Client: The target is the EIIA component of the N,N'-diacetylchitobiose-specific PTS system, and the site is a helical surface with both hydrophobic and charged side chains. My design is a 70-residue minibinder.

Target sequence: MDLEEQVMGIIINAGQSRSLCYEALRHAKNGQFTEAEGLMKEAQEFANQAHLVQTKLIEADEGSGKTKMTLVMVHAQDHLMTSMLAKELVTELIELHKRIA

Starting binder: GPAERRLVDFVLEHPDSMSLDEARAARREVLRIWQDGDDDDDPDAVSIRELQVAAILLNYLIDERLAAAR

How do they fit together?

Consultant: All the structures and binding outcomes here come from computation, with no experimental measurement behind them. Binder helix 3 runs along the site. Its I48, L51 and Q52 gather around target M8, its I56, N59 and Y60 lie by target H79, and its D63, L66 and A67 reach target Y22. Binder helix 2 adds R24, R27 and W34. Each step makes a mutation in the template, meaning the best design so far, and is judged against it.

Client: What does Q52L, in binder helix 3, do?

Consultant: It scores far below the template. Binder Q52 hydrogen-bonds to target E4, including its backbone, while resting against target M8, I11 and V72. Leucine cannot make those bonds, a likely reason for the drop, although the mutant's placement is too uncertain to describe new contacts.

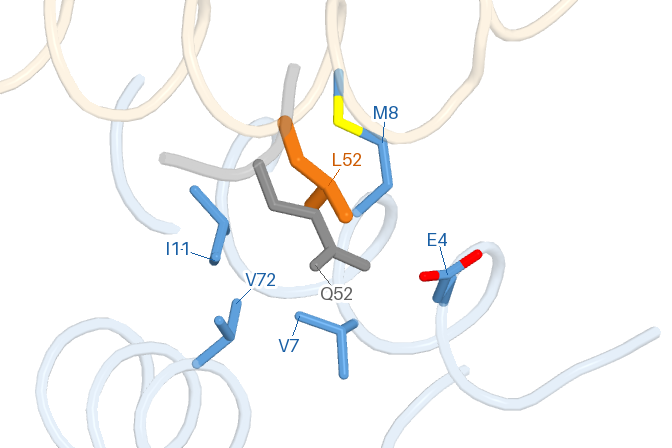
Binder Q52L beside target E4, V7, M8, I11 and V72, with the old side chain gray, the new one orange and target residues blue. The close-ups each come from a single predicted structure, whose polar contacts are dashed; the text follows the consensus of the predictions, so the two can differ.

Client: And I56L, a turn along that helix?

Consultant: The two designs rank about level, so the template stays. Leucine touches the same target residues as isoleucine, I11, V72, H75 and H79, as suits a swap between hydrophobic isomers. Nearby, binder Y60 stops leaning on target H75.

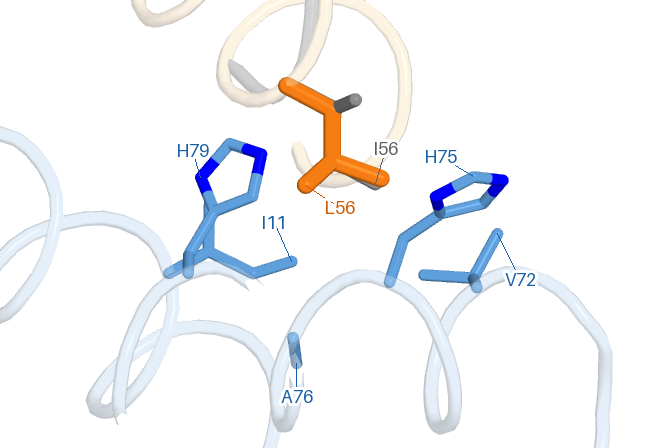
Binder I56L with target I11, V72, H75, A76 and H79.

Client: How does Q52Y fare?

Consultant: It is predicted to bind far worse. Tyrosine lies against target E4, V7, M8 and V72, but lacks glutamine's hydrogen bonds to E4 and its contact with I11. Binder I56 and Y60 also lose contacts, and gains along helix 2 do not compensate. Filling this space is apparently no substitute for the amide's bonding.

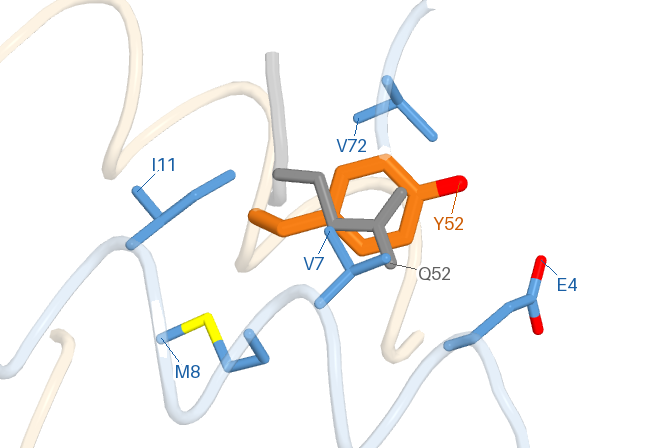
Binder Q52Y with target E4, V7, M8, I11 and V72.

Client: What about I56Y?

Consultant: That ranks far lower than the template. The ring keeps isoleucine's contacts with target H75 and H79 but gives up target I11 and V72. Binder N59 and Y60 also lose their hydrogen bonds to those histidines, suggesting that tyrosine is too bulky to settle here without disturbing its neighbours.

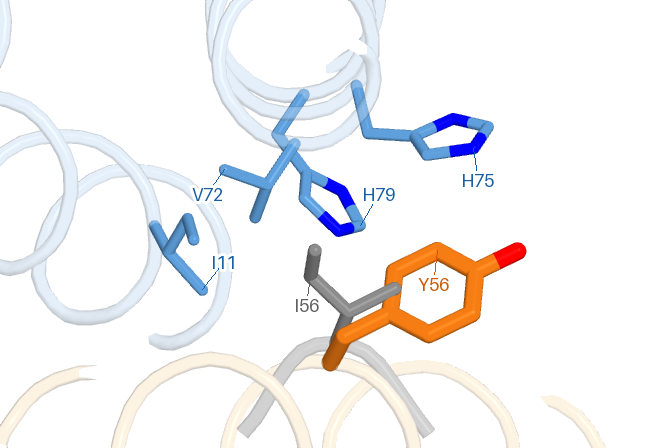
Binder I56Y with target I11, V72, H75 and H79.

Client: What happens with L51V, also in helix 3?

Consultant: This mutation is expected to reduce affinity sharply. Binder L51 sits against target M8, whereas the valine design has no reliably modelled position on the target. Valine is shorter and branches next to the backbone, which may cost both reach and helix stability.

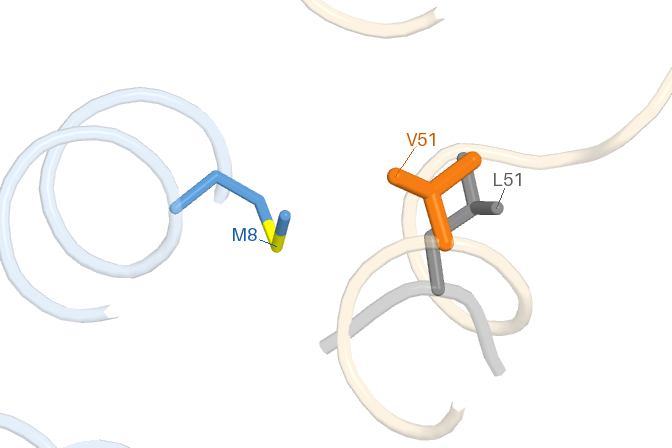
Binder L51V beside target M8.

Client: And N59S, farther along the helix?

Consultant: It scores below the template. Binder N59 hydrogen-bonds to the backbone of target I11 and to target H79, linking two parts of the site. Serine bonds to target R18 instead, and binder I56 loses touch with target V72. The shorter side chain probably cannot span the original link.

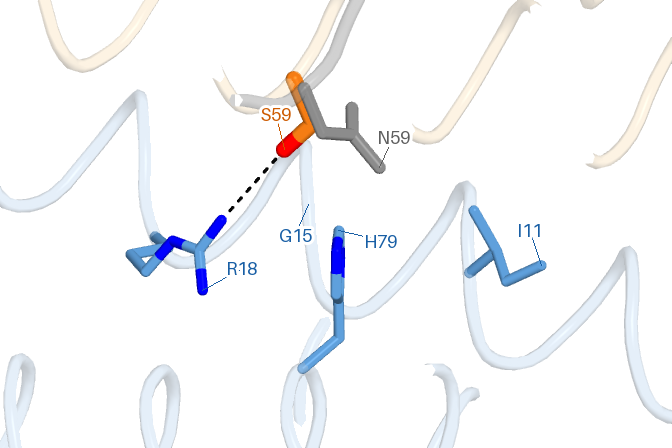
Binder N59S with target I11, G15, R18 and H79.

Client: Over in helix 2, what does W34H do?

Consultant: The mutant is predicted to bind worse. Tryptophan hydrogen-bonds to target E5 and covers target M8 and G9. Histidine still touches E5 and M8, but loses the bond and the G9 contact. Despite some new contacts elsewhere, the smaller ring seems a poorer cover for this surface.

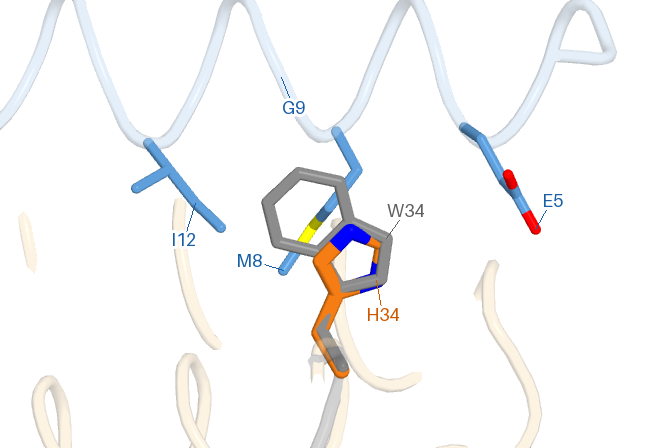
Binder W34H with target E5, M8, G9 and I12.

Client: How does I56R compare?

Consultant: It ranks far lower. No dependable arrangement of the complex emerges, so the explanation is an inference from isoleucine's surroundings. A long, positively charged side chain probably fits badly beside hydrophobic target I11 and V72, where it would have to shed water with little in return.

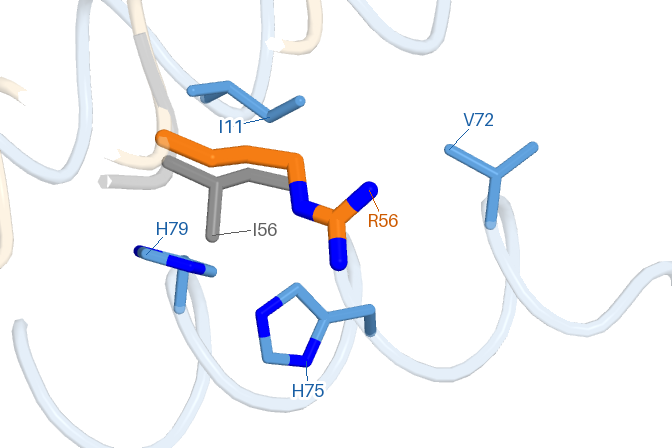
Binder I56R with target I11, V72, H75 and H79.

Client: What comes of Q52E?

Consultant: A large reduction in affinity is expected, and here too the binder cannot be placed with confidence. Glutamate has nearly glutamine's shape, but its charged side chain cannot donate hydrogen bonds and would likely repel target E4. Together with the leucine and tyrosine results, this points to the amide as what matters.

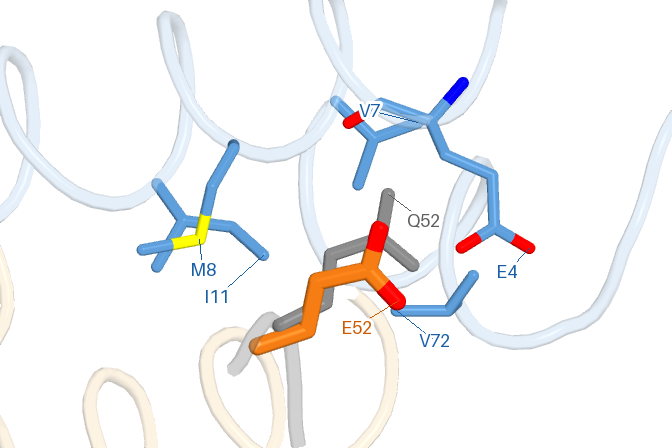
Binder Q52E with target E4, V7, M8, I11 and V72.

Client: What about Y60D, in helix 3?

Consultant: It scores above the template and is carried forward. Tyrosine hydrogen-bonds to target H75 and lies against it and target H79. Aspartate trades those contacts for a salt bridge with target R18, which also pairs with binder D63. Elsewhere, binder W34 gains target I12 and binder I56 loses target V72. Added negative charge beside the arginine plausibly drives the gain.

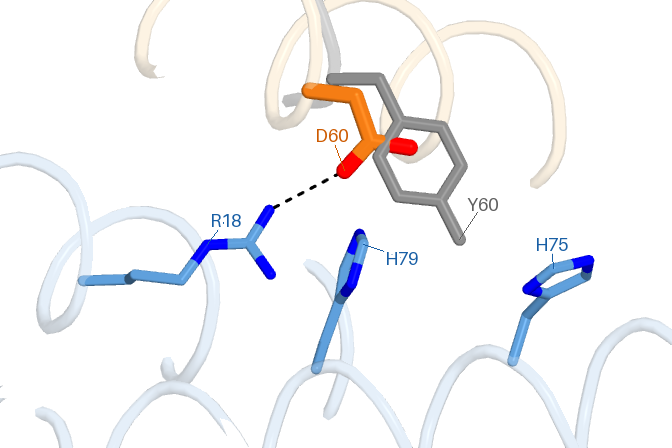
Binder Y60D with target R18, H75 and H79.

Client: With D60 in the template, how does L51V do?

Consultant: It is predicted to bind far worse. Valine touches target M8, as leucine does, while binder L31 picks up target I12 and binder I56 parts from target H79. That may reflect a shift in how the helices sit, so keeping a contact need not mean keeping the fit.

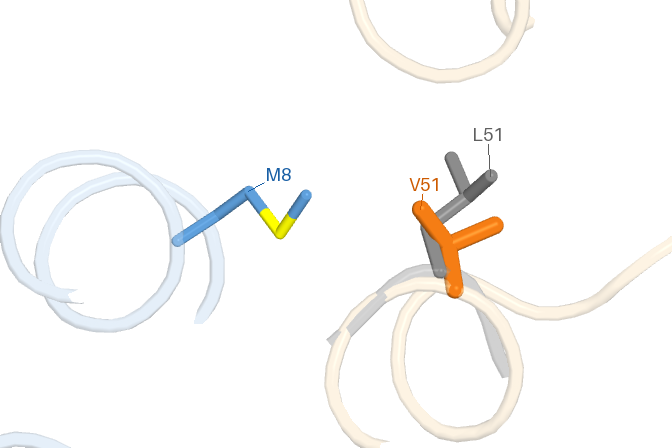
Binder L51V next to target M8.

Client: And A69D, in the loop at the binder's end?

Consultant: Its score is about the same, and the mutation is not kept. Alanine rests against target R26, and aspartate forms a salt bridge with it. Near a mobile chain end, a charge pair may do little more than repay the cost of displacing water.

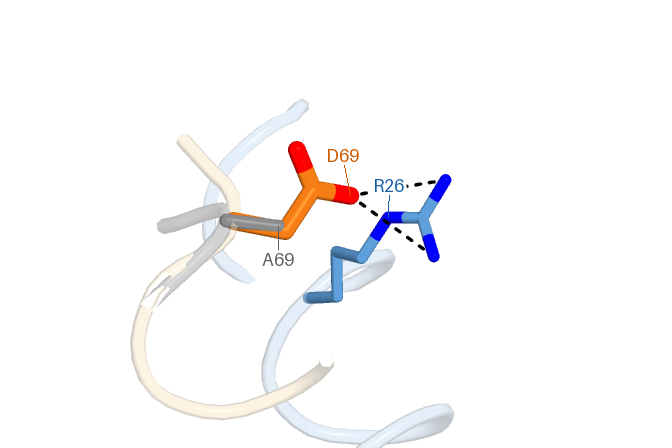
Binder A69D beside target R26.

Client: What does L51A do?

Consultant: It ranks lower than the template. Alanine only grazes target M8, and binder I56 again loses target H79 as binder L31 gains target I12. Reduced cover of the methionine is a likely cost. Yet the drop is smaller than with valine on this template, so size cannot be everything; alanine's greater ease in a helix may soften the loss.

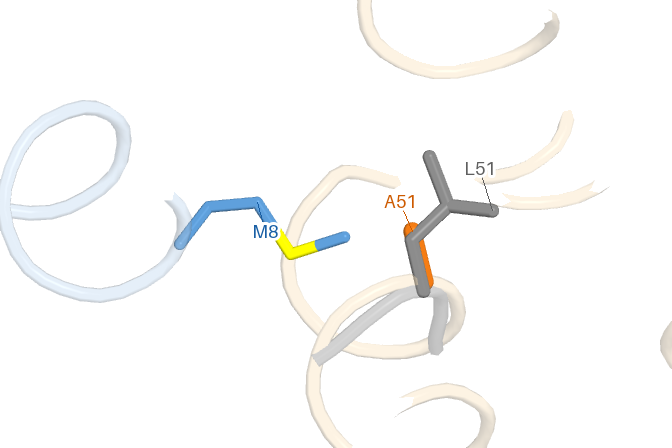
Binder L51A beside target M8.

Client: How does I56L fare on the template carrying D60?

Consultant: Here it is expected to enhance affinity, and it joins Y60D in the template. Both side chains touch target I11, H75 and H79, so the contacts do not explain the gain. The same mutation is neutral in the starting design, which suggests its value depends on the residue at binder position 60.

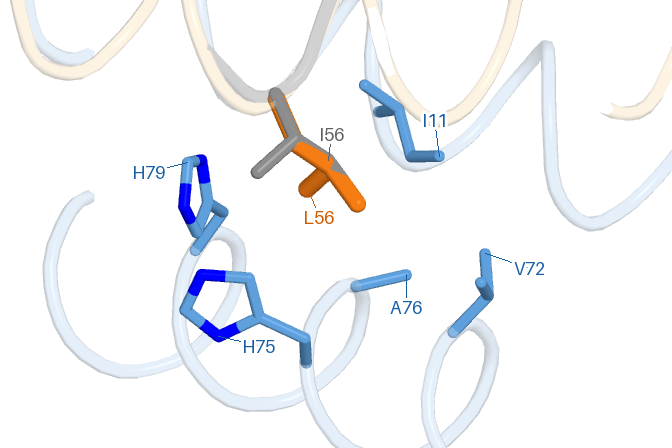
Binder I56L among target I11, V72, H75, A76 and H79.

Client: And L51V, with binder L56 and D60 both present?

Consultant: This step scores below the template. Valine retains the contact with target M8, and binder R49 gains one with target V72, so no lost contact accounts for it. Still, valine trails leucine in every background tried, consistent with a poorer shape for this helical position.

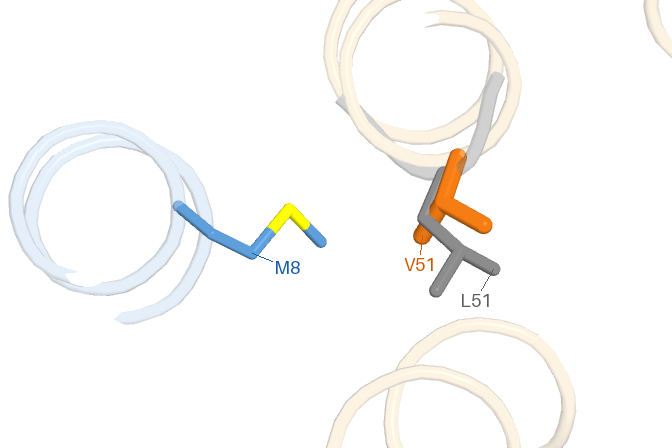
Binder L51V with target M8.

Client: What is the effect of W34G?

Consultant: It is predicted to bind worse. In the template, tryptophan hydrogen-bonds to target E5 and spreads over target M8, G9 and I12. Glycine makes no lasting contact, and a new one between binder A55 and target M8 does not make up for that. As with histidine, lost coverage and bonding are the likely causes.

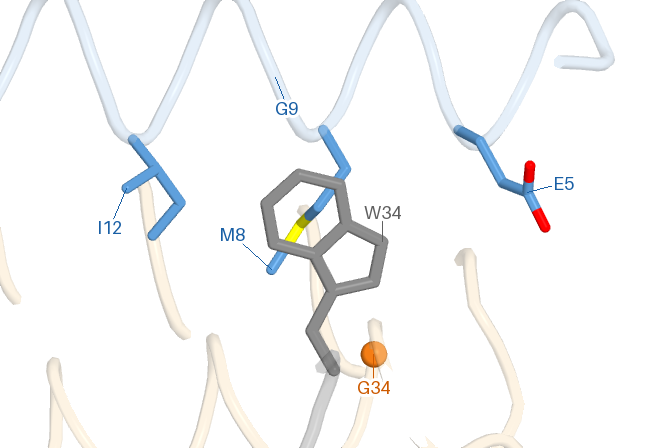
Binder W34G with target E5, M8, G9 and I12.

Client: What about L61A, in helix 3?

Consultant: The ranking is essentially unchanged, and the template keeps leucine. Neither side chain engages the target in any sustained way, which probably explains why trimming it matters so little.

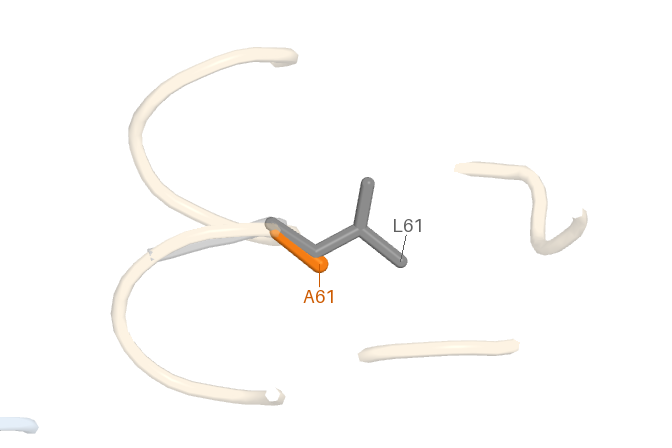
Binder L61A, with no target residue near enough to be drawn.

Client: Which design comes out best overall?

Consultant: The one carrying Y60D and I56L. It ranks far higher than the starting design, and its interface is predicted with confidence.

Final binder: GPAERRLVDFVLEHPDSMSLDEARAARREVLRIWQDGDDDDDPDAVSIRELQVAALLLNDLIDERLAAAR

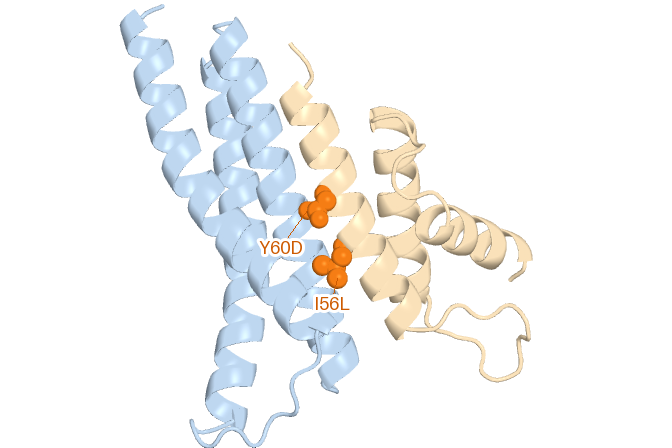
The whole final complex, with the target pale blue, the binder pale orange and the changed binder side chains, L56 and D60, as orange spheres.

Client: So what does this target want from a binder?

Consultant: The predictions favor hydrophobic cover around target M8, with a full leucine at binder position 51 and tryptophan at 34. They favor amides where the target's backbone is within reach: binder Q52 bonding to target E4, and binder N59 linking target I11 and H79. Between those, binder position 56 suits an aliphatic side chain, with leucine preferred once aspartate at binder position 60 pairs with target R18. Binder R24, R27, I48, D63, L66 and A67 complete the modelled interface, though no step tests them.

The predictions argue against replacing either amide, shrinking binder L51 or W34, or putting a bulky ring or positive charge at binder position 56. They show little to gain from a salt bridge in the terminal loop or from trimming binder L61, which lies outside the interface.